# Mutating a nanobody against YhbY

Target, the ribosome assembly RNA-binding protein YhbY from Spirochaetota: METLKASDKKKLKQISHGMQPVIMLGKNGLTDALIKALKIELENHEVVKVRFQKFQDEKNDMIEGLASMTESTIIKIIGNVAVLYKKSSDPEKNIL

Starting nanobody, numbered sequentially along its chain: EVQLVESGGGLVQAGGSLRLSCVASGITLSGRFLAWYRQPPGNERDWVATIGRRSIWYADSVKGRFTVSRDNAKNTLYLQMNSLEPEDTATYYCWDYASQIWGQGTLVTVSS

Folding the sequences together gives this model.
């Protein structure tokens, strides 16, 4: 079972600084298209920023649901952006 | 410590039904994000369903056939599987997002 260490979370937060959100969580919610897109981004880049609409009710529940659906970890949430991490199955892509 | 134990797997004919259970100890399931995953033989683990605080989500491949529920009094997560197909053959795992703990799995085999 792989649990992130506190030092690993720090490194991931630092790596995420300056990254652009490439996944958008809109009012349509957690669609299959969104889930598939996020899985691909996580496998290729391991750290992914997800932007969600402002004023969306239950946004934290939706982000936790999204993390649950992709087996990813929420690194941080700032404003309308969540940073997610998942170790890639390709060792050449691992950033930790 | 935290443990998740799945049960209810077995051999079933196509079109049949099974109910899987995941009993938790060391944590209280109420209010937690919990998921069912499955790993078909020789393949990677696939997400099946998630139950959150107020919502339940299903993979398209199981929508309308599988139902997730939670019994807080028994500290148990359920997966009701109906209209089973051979493609549903897999080891089924329950998973708790907050603890990142997996169960040991329960094997479901669907024969044609």
């Amino acid at each position: 079972m792989e649990t992130l260490k506190a030092s690993d979370k720090k490194k991931l937060k630092q790596i995420s600084h300056g990254m652009q959100p490439v996944i958008m969580l809109g009012k349509n919610g957690l669609t299959d298209a969104l889930i598939k897109a996020l899985k691909i981004e996580l496998e290729n880049h391991e750290v992914v920023k997800v932007r969600f609409q402002k004023f969306q009710d239950e946004k934290n529940d939706m982000i936790e649901g999204l993390a649950s659906m992709t087996e990813s970890t929420i690194i941080k949430i700032i404003g309308n952006v969540a940073v997610l991490y998942k170790k890639s199955s390709d060792p050449e892509k691992n950033i930790l | 410590e935290v443990q998740l134990v799945e049960s209810g797997g077995g051999l079933v004919q196509a079109g049949g039904s099974l109910r899987l259970s995941c009993v938790a100890s060391g944590i209280t399931l109420s209010g937690r994000f919990l998921a069912w995953y499955r790993q078909p033989p020789g393949n990677e683990r696939d997400w099946v369903a998630t139950i959150g605080r107020r919502s339940i989500w299903y993979a398209d491949s199981v929508k309308g056939r599988f139902t997730v529920s939670r019994d807080n009094a028994k500290n148990t997560l359920y997966l009701q599987m109906n209209s089973l197909e051979p493609e549903d053959t897999a080891t089924y795992y329950c998973w708790d997002y907050a603890s990142q703990i997996w169960g040991q799995g329960t094997l479901v085999t669907v024969s044609s």

All structures and binding outcomes here are computed predictions, not measurements.

1. Q: Is Arg54→Asn in the binder predicted to be a gain-of-affinity mutation? A: No, predicted affinity is about unchanged. In CDR2, arginine and asparagine alike only graze target Asp61, so there seems little to gain or lose. The starting design remains the baseline, the best design so far and the parent of the next variant.

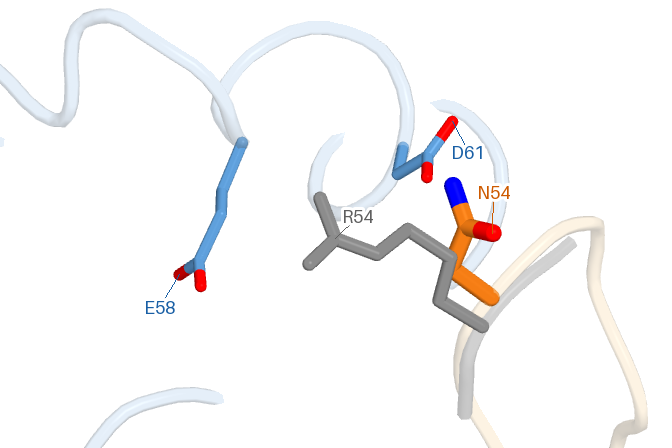
Arg54→Asn with target Glu58 and Asp61, the old side chain in gray, the new in orange and the target residues in blue. Only one of the repeated predictions is pictured each time, with dashes for its possible hydrogen bonds; the text counts only contacts that most of the models share.

2. Q: Do Thr50→His and Ser99→Ile together strengthen predicted binding? A: No, modelled binding gets weaker, and the baseline stays. Thr50 in CDR2 hydrogen-bonds to target Ser68, while Ser99 in CDR3 has no stable contact. The variant cannot be placed reliably on the target. Histidine may fit poorly where the small threonine sits, but neither mutation is tested alone.

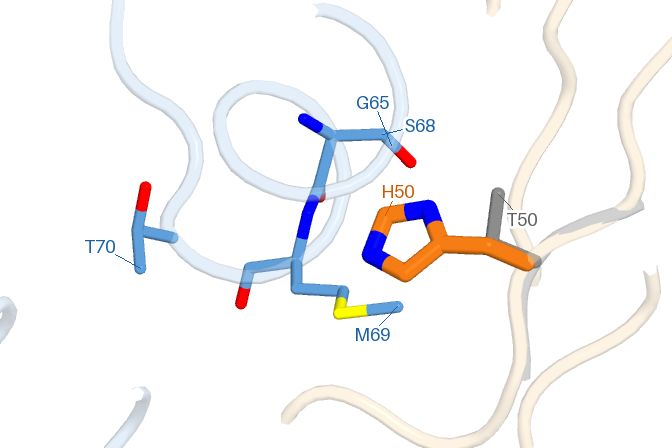
Thr50→His, overlaid on the earlier design's pose, with target Gly65, Ser68, Met69 and Thr70.

3. Q: Is the combination of Ser55→Arg, Ile56→Lys and Ser99→Leu harmful or helpful? A: Helpful, apparently, and by a large predicted margin, so all three enter the baseline. None of the old residues holds a contact with the target. In CDR2, Arg55 now forms a salt bridge with target Glu58 and rests against Met62, while the binder's Lys56 finds no partner. Leu99 in CDR3 just brushes target Thr3. Elsewhere, binder Tyr37 gains packing against target Glu71, and binder Tyr97 gains packing against target Glu64 but loses its hydrogen bond to the Ile74 backbone. The new charge pair is a plausible cause, though this variant cannot separate the three mutations.

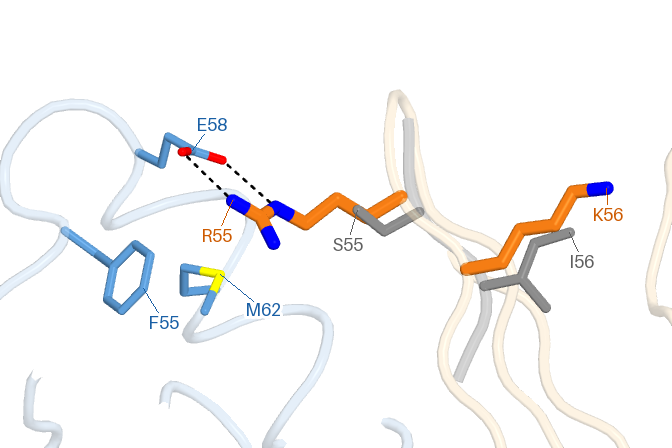
Ser55→Arg and Ile56→Lys with target Phe55, Glu58 and Met62.

4. Q: Which tag fits the variant with Arg55→Thr and Gln100→Glu: better, worse or tie? A: Worse, by far, in the prediction, and neither is kept. No dependable pose emerges. Threonine cannot make Arg55's salt bridge with target Glu58. Gln100 in CDR3 lightly touches target Glu71 and its surroundings, so a glutamate there might also be repelled.

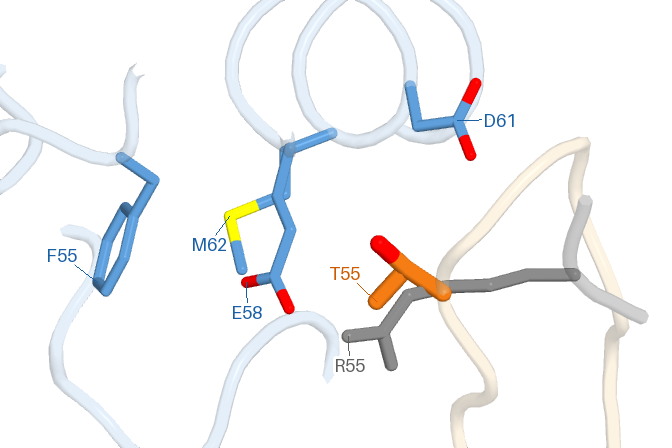
Arg55→Thr with target Phe55, Glu58, Asp61 and Met62.

5. Q: How does the Arg53→His variant compare with the baseline in predicted affinity? A: It falls far short and is dropped. Arg53 in CDR2 forms salt bridges with target Asp61 and Glu64. The variant's placement is uncertain, but histidine, shorter and mostly uncharged, probably cannot serve these acidic side chains as arginine does.

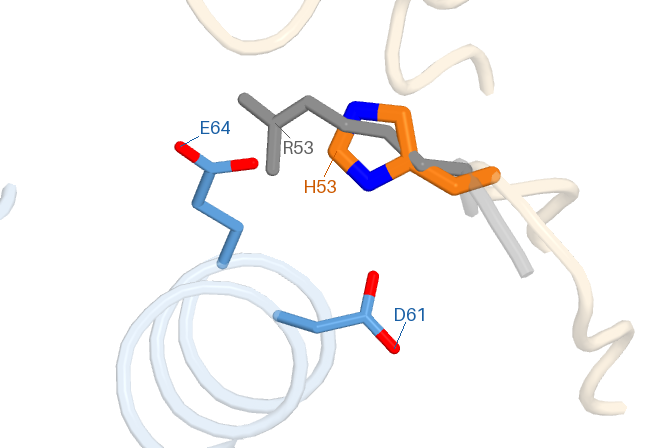
Arg53→His with target Asp61 and Glu64.

6. Q: Does Arg54→Asn, made on the present baseline, retain, exceed or fall short of its predicted binding? A: It falls short, so Arg54 stays. Both residues again only skim target Asp61. Binder Tyr97 regains its hydrogen bond to the target's Ile74 backbone and loses packing against Ser68. These contacts do not clearly explain the drop, but a mutation that ties in one background can evidently cost something in another.

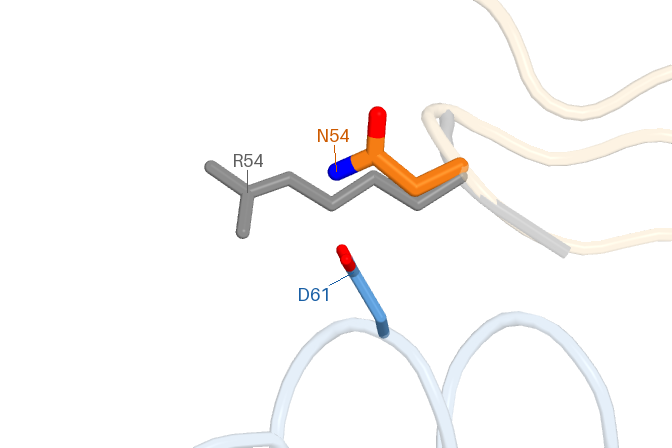
Arg54→Asn with target Asp61.

7. Q: Is Leu34→Met expected to be a gain-of-affinity mutation? A: No, it reduces predicted affinity and is not kept. Leu34 in CDR1 has a marginal contact with target Ser68 that methionine lacks, and binder Tyr37 stops packing against target Glu71. With so little direct contact at stake, the effect may be indirect.

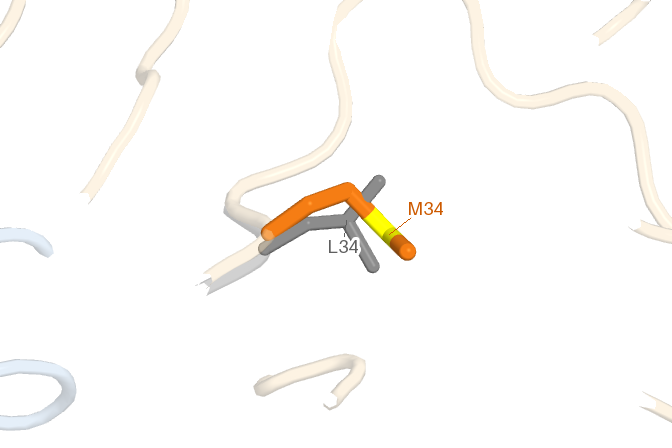
Leu34→Met, with no target residue near enough to be drawn.

8. Q: Do Phe33→Ile and Tyr97→Arg together strengthen predicted binding? A: No, modelled binding gets much weaker, and the baseline stands. Phe33 in CDR1 lies against target Asp61, Glu64 and Gly65. Tyr97 in CDR3 hydrogen-bonds to target Glu64 and packs against it, Ala67, Ser68 and Ile74. The variant has no trustworthy pose. Removing both rings probably costs packing along the helix, though each mutation's share is unknown.

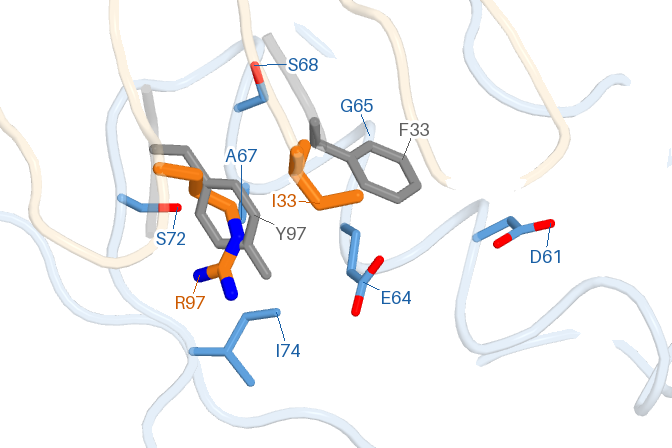
Phe33→Ile and Tyr97→Arg with target Asp61, Glu64, Gly65, Ala67, Ser68 and Ile74.

9. Q: Is the combination of Ala35→Val, Arg55→Asn and Gln100→Met harmful or helpful? A: Harmful, apparently, with a large predicted loss, so none is carried forward. Position 35 in CDR1 grazes target Ser68 either way. Binder Asn55 hydrogen-bonds to target Glu58 and Asp61 in place of the salt bridge and Met62 packing, and binder Met100 settles against target Met1 and Glu2. Among other shifts, hydrogen bonds vanish from binder Thr50 to target Ser68 and from binder Tyr37 to the target's Glu71 backbone. The new contacts seem not to repay these losses.

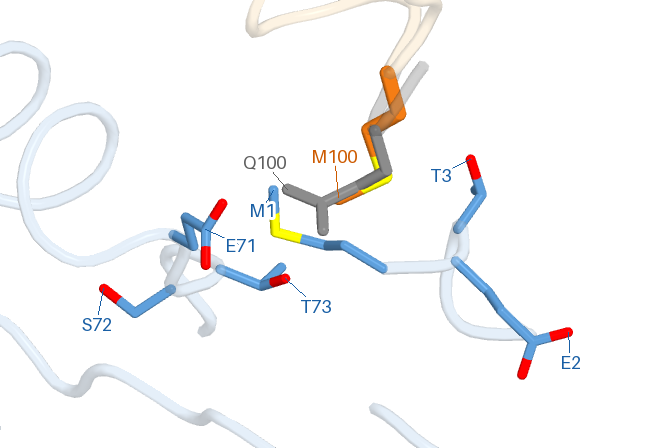
Gln100→Met with target Met1, Glu2, Thr3, Glu71, Ser72 and Thr73.

10. Q: Which tag fits Arg55→Asn alone: better, worse or tie? A: Far worse, as computed, and Arg55 stays. The variant cannot be positioned with confidence. This isolates binder position 55, and suggests that a short, neutral amide cannot replace the charge that arginine offers target Glu58 or the long side chain it lays against Met62.

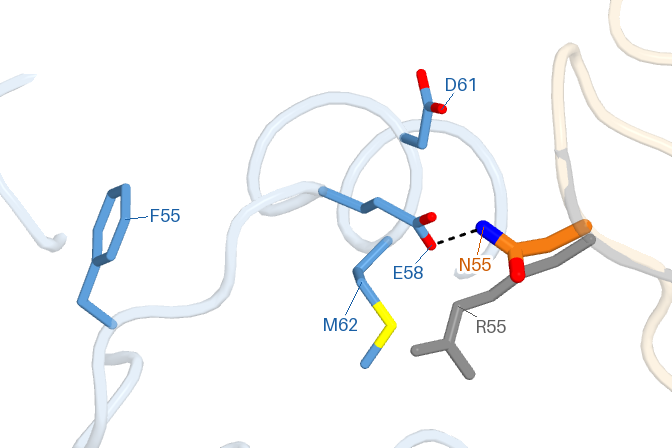
Arg55→Asn with target Phe55, Glu58, Asp61 and Met62.

11. Q: How does the variant with Ser30→Arg and Ala59→Val compare with the baseline in predicted affinity? A: It outperforms the baseline and replaces it. Position 30 in CDR1 has no lasting target contact before or after, and position 59 in CDR2 only brushes target Asp32 in both. Binder Tyr37 gains a hydrogen bond to the backbone of target Thr70. The mutated residues' own contacts do not explain the gain, and neither can be credited alone.

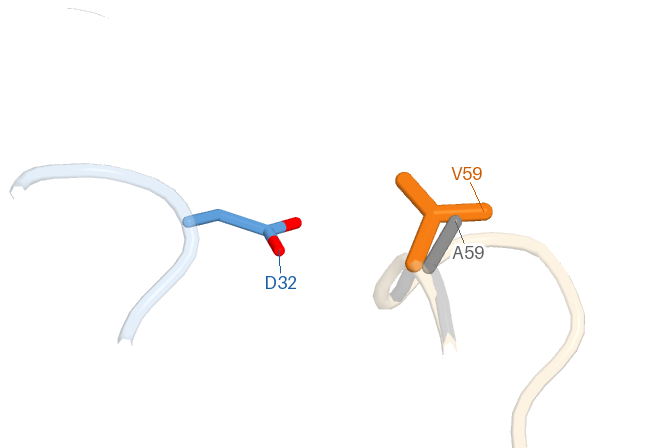
Ala59→Val with target Asp32.

12. Q: Does the variant with Phe33→Lys and Arg53→Phe retain, exceed or fall short of the baseline's predicted binding? A: It falls far short and is discarded. Binder Phe33 packs against target Asp61, Glu64 and Gly65, while binder Arg53 pairs with the same acids. Exchanging the places of ring and positive charge leaves no reliable pose, which suggests that each chemistry is needed at its own position.

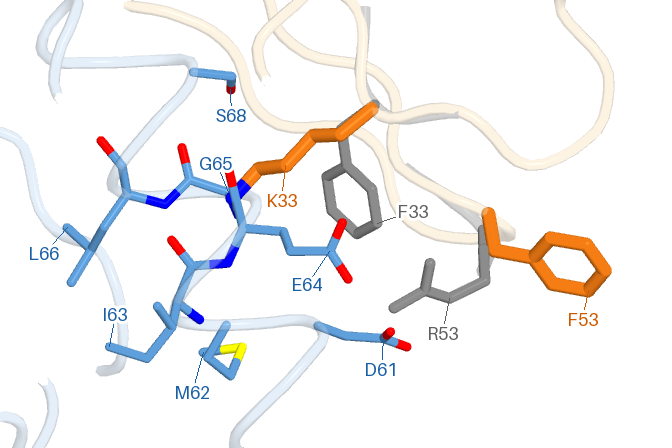
Phe33→Lys and Arg53→Phe, overlaid on the earlier design's pose, with target Asp61 through Leu66 and Ser68.

13. Q: Are Phe33→His and Val59→Arg predicted to be a gain-of-affinity pair? A: No, they sharply reduce computed affinity, and the baseline holds. Binder His33 hydrogen-bonds to target Asp61 and Glu64 and still packs against them, but loses phenylalanine's contact with Gly65. Binder Arg59, like valine, hardly reaches target Asp32. A salt bridge appears between binder Asp46 and target Lys39, while the binder's Tyr37 and Tyr97 lose hydrogen bonds to target Thr70 and Glu64, respectively. New polar contacts may be poor compensation for a nonpolar ring, although either mutation could be responsible.

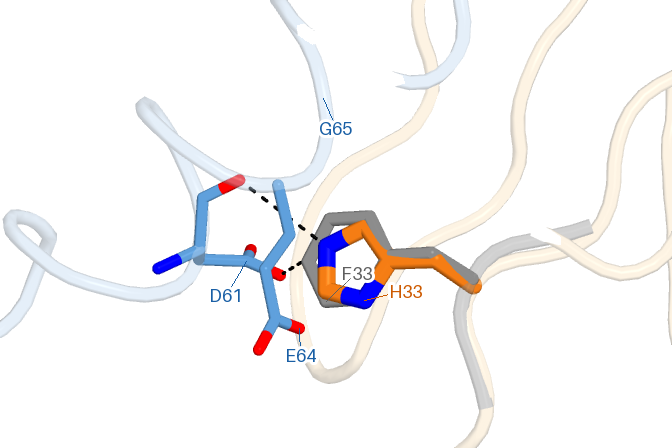
Phe33→His with target Asp61, Glu64 and Gly65.

14. Q: Does Arg55→Phe strengthen predicted binding? A: No, binding is expected to get much weaker, so arginine stays. The ring packs against target Glu58 and Asp61, but the salt bridge is gone. Binder Arg54 picks up contacts with target Asp57 and Glu58, while the binder's Tyr37 and Tyr97 lose some of theirs. Bulk alone seems insufficient on this acidic patch.

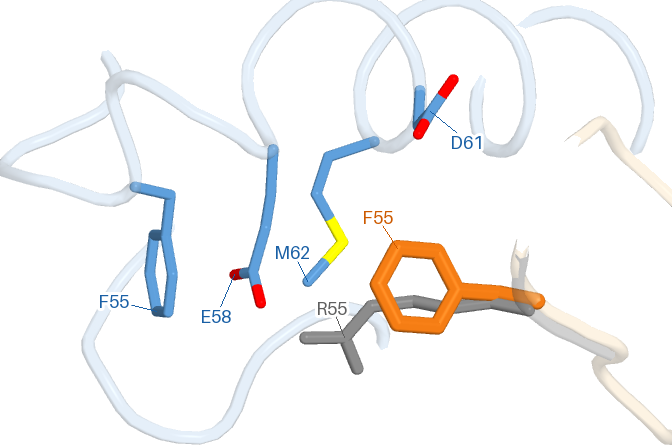
Binder Arg55→Phe with the target's Phe55, Glu58, Asp61 and Met62.

15. Q: Is Tyr97→Thr harmful or helpful? A: Helpful, according to the prediction, and it joins the baseline. Threonine gives up tyrosine's contacts with target Glu64 and Ile74, keeps the packing against Ala67 and Ser68, and adds a hydrogen bond to Ser68. Binder Tyr37 loses its bond to the target's Thr70 backbone. A compact side chain with a hydroxyl near the backbone may suit this stretch of helix better than a broad ring.

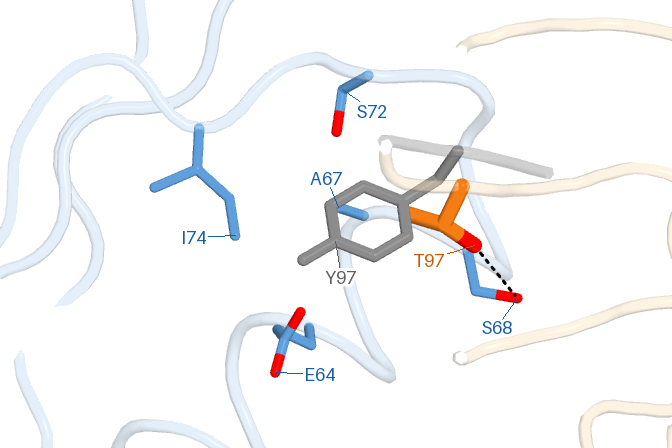
Tyr97→Thr with target Glu64, Ala67, Ser68, Ser72 and Ile74.

16. Q: Which tag fits the variant with Thr50→Leu and Leu99→Tyr: better, worse or tie? A: Worse, as modelled, and neither is kept. Binder Leu50 presses against target Gly65, Ser68 and Met69 but cannot make threonine's hydrogen bond to Ser68. Binder position 99 still only grazes target Thr3. The binder's Trp47, Arg55 and Trp57 lose packing against target Ile35, Met62 and Gly65, respectively. The lost hydroxyl and added bulk at position 50 may be the cause, though that mutation is not isolated.

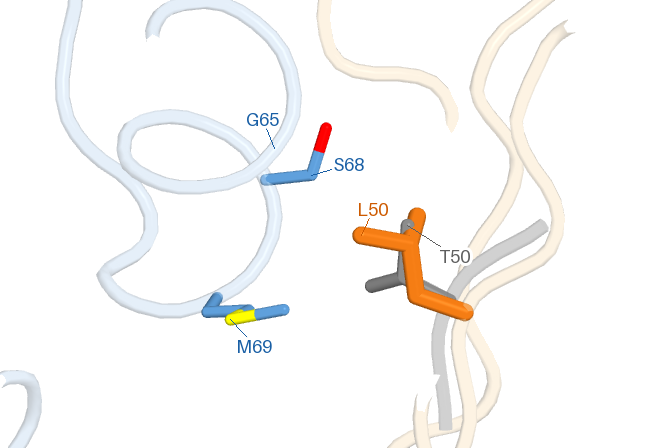
Thr50→Leu with target Gly65, Ser68 and Met69.

The best design is variant 15, which carries Ser30→Arg, Ser55→Arg, Ile56→Lys, Ala59→Val, Tyr97→Thr and Ser99→Leu. It is predicted to bind far better than the start, with a confidently modelled interface.

Its sequence: EVQLVESGGGLVQAGGSLRLSCVASGITLRGRFLAWYRQPPGNERDWVATIGRRRKWYVDSVKGRFTVSRDNAKNTLYLQMNSLEPEDTATYYCWDTALQIWGQGTLVTVSS

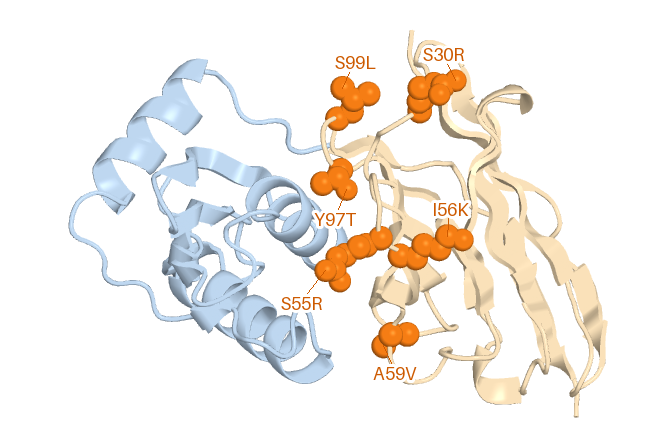
The final complex, with the target in pale blue, the binder in pale orange and the side chains that differ from the start as orange spheres.

Against this target, the predictions favor positive charge in CDR2 facing the target's acidic Glu58, Asp61 and Glu64. Single mutations support the binder's Arg53 and Arg55 most strongly. Its Arg54, which pairs with target Asp61 in the final model, matters less and depends on the background. The predictions also favor small hydroxyl-bearing side chains around target Ser68, supplied by binder Thr97 and, on less direct evidence, Thr50. Phenylalanine appears to suit binder position 33, over target Gly65, although it is only ever changed alongside another residue.

Unmutated binder residues complete the modelled interface. Trp47 and Trp57 cover the target's nonpolar Leu30, Ile35 and Met69, binder Tyr37 hydrogen-bonds to the target backbone at the helix end, and binder Trp102 rests against target Glu71.

The predictions disfavor neutral replacements for binder Arg53 or Arg55, even ones that add hydrogen bonds or packing, as well as methicine-for-leucine exchange at position 34 and probably bulkier residues at position 50. They favor matching charge and size to each patch over simply adding contacts.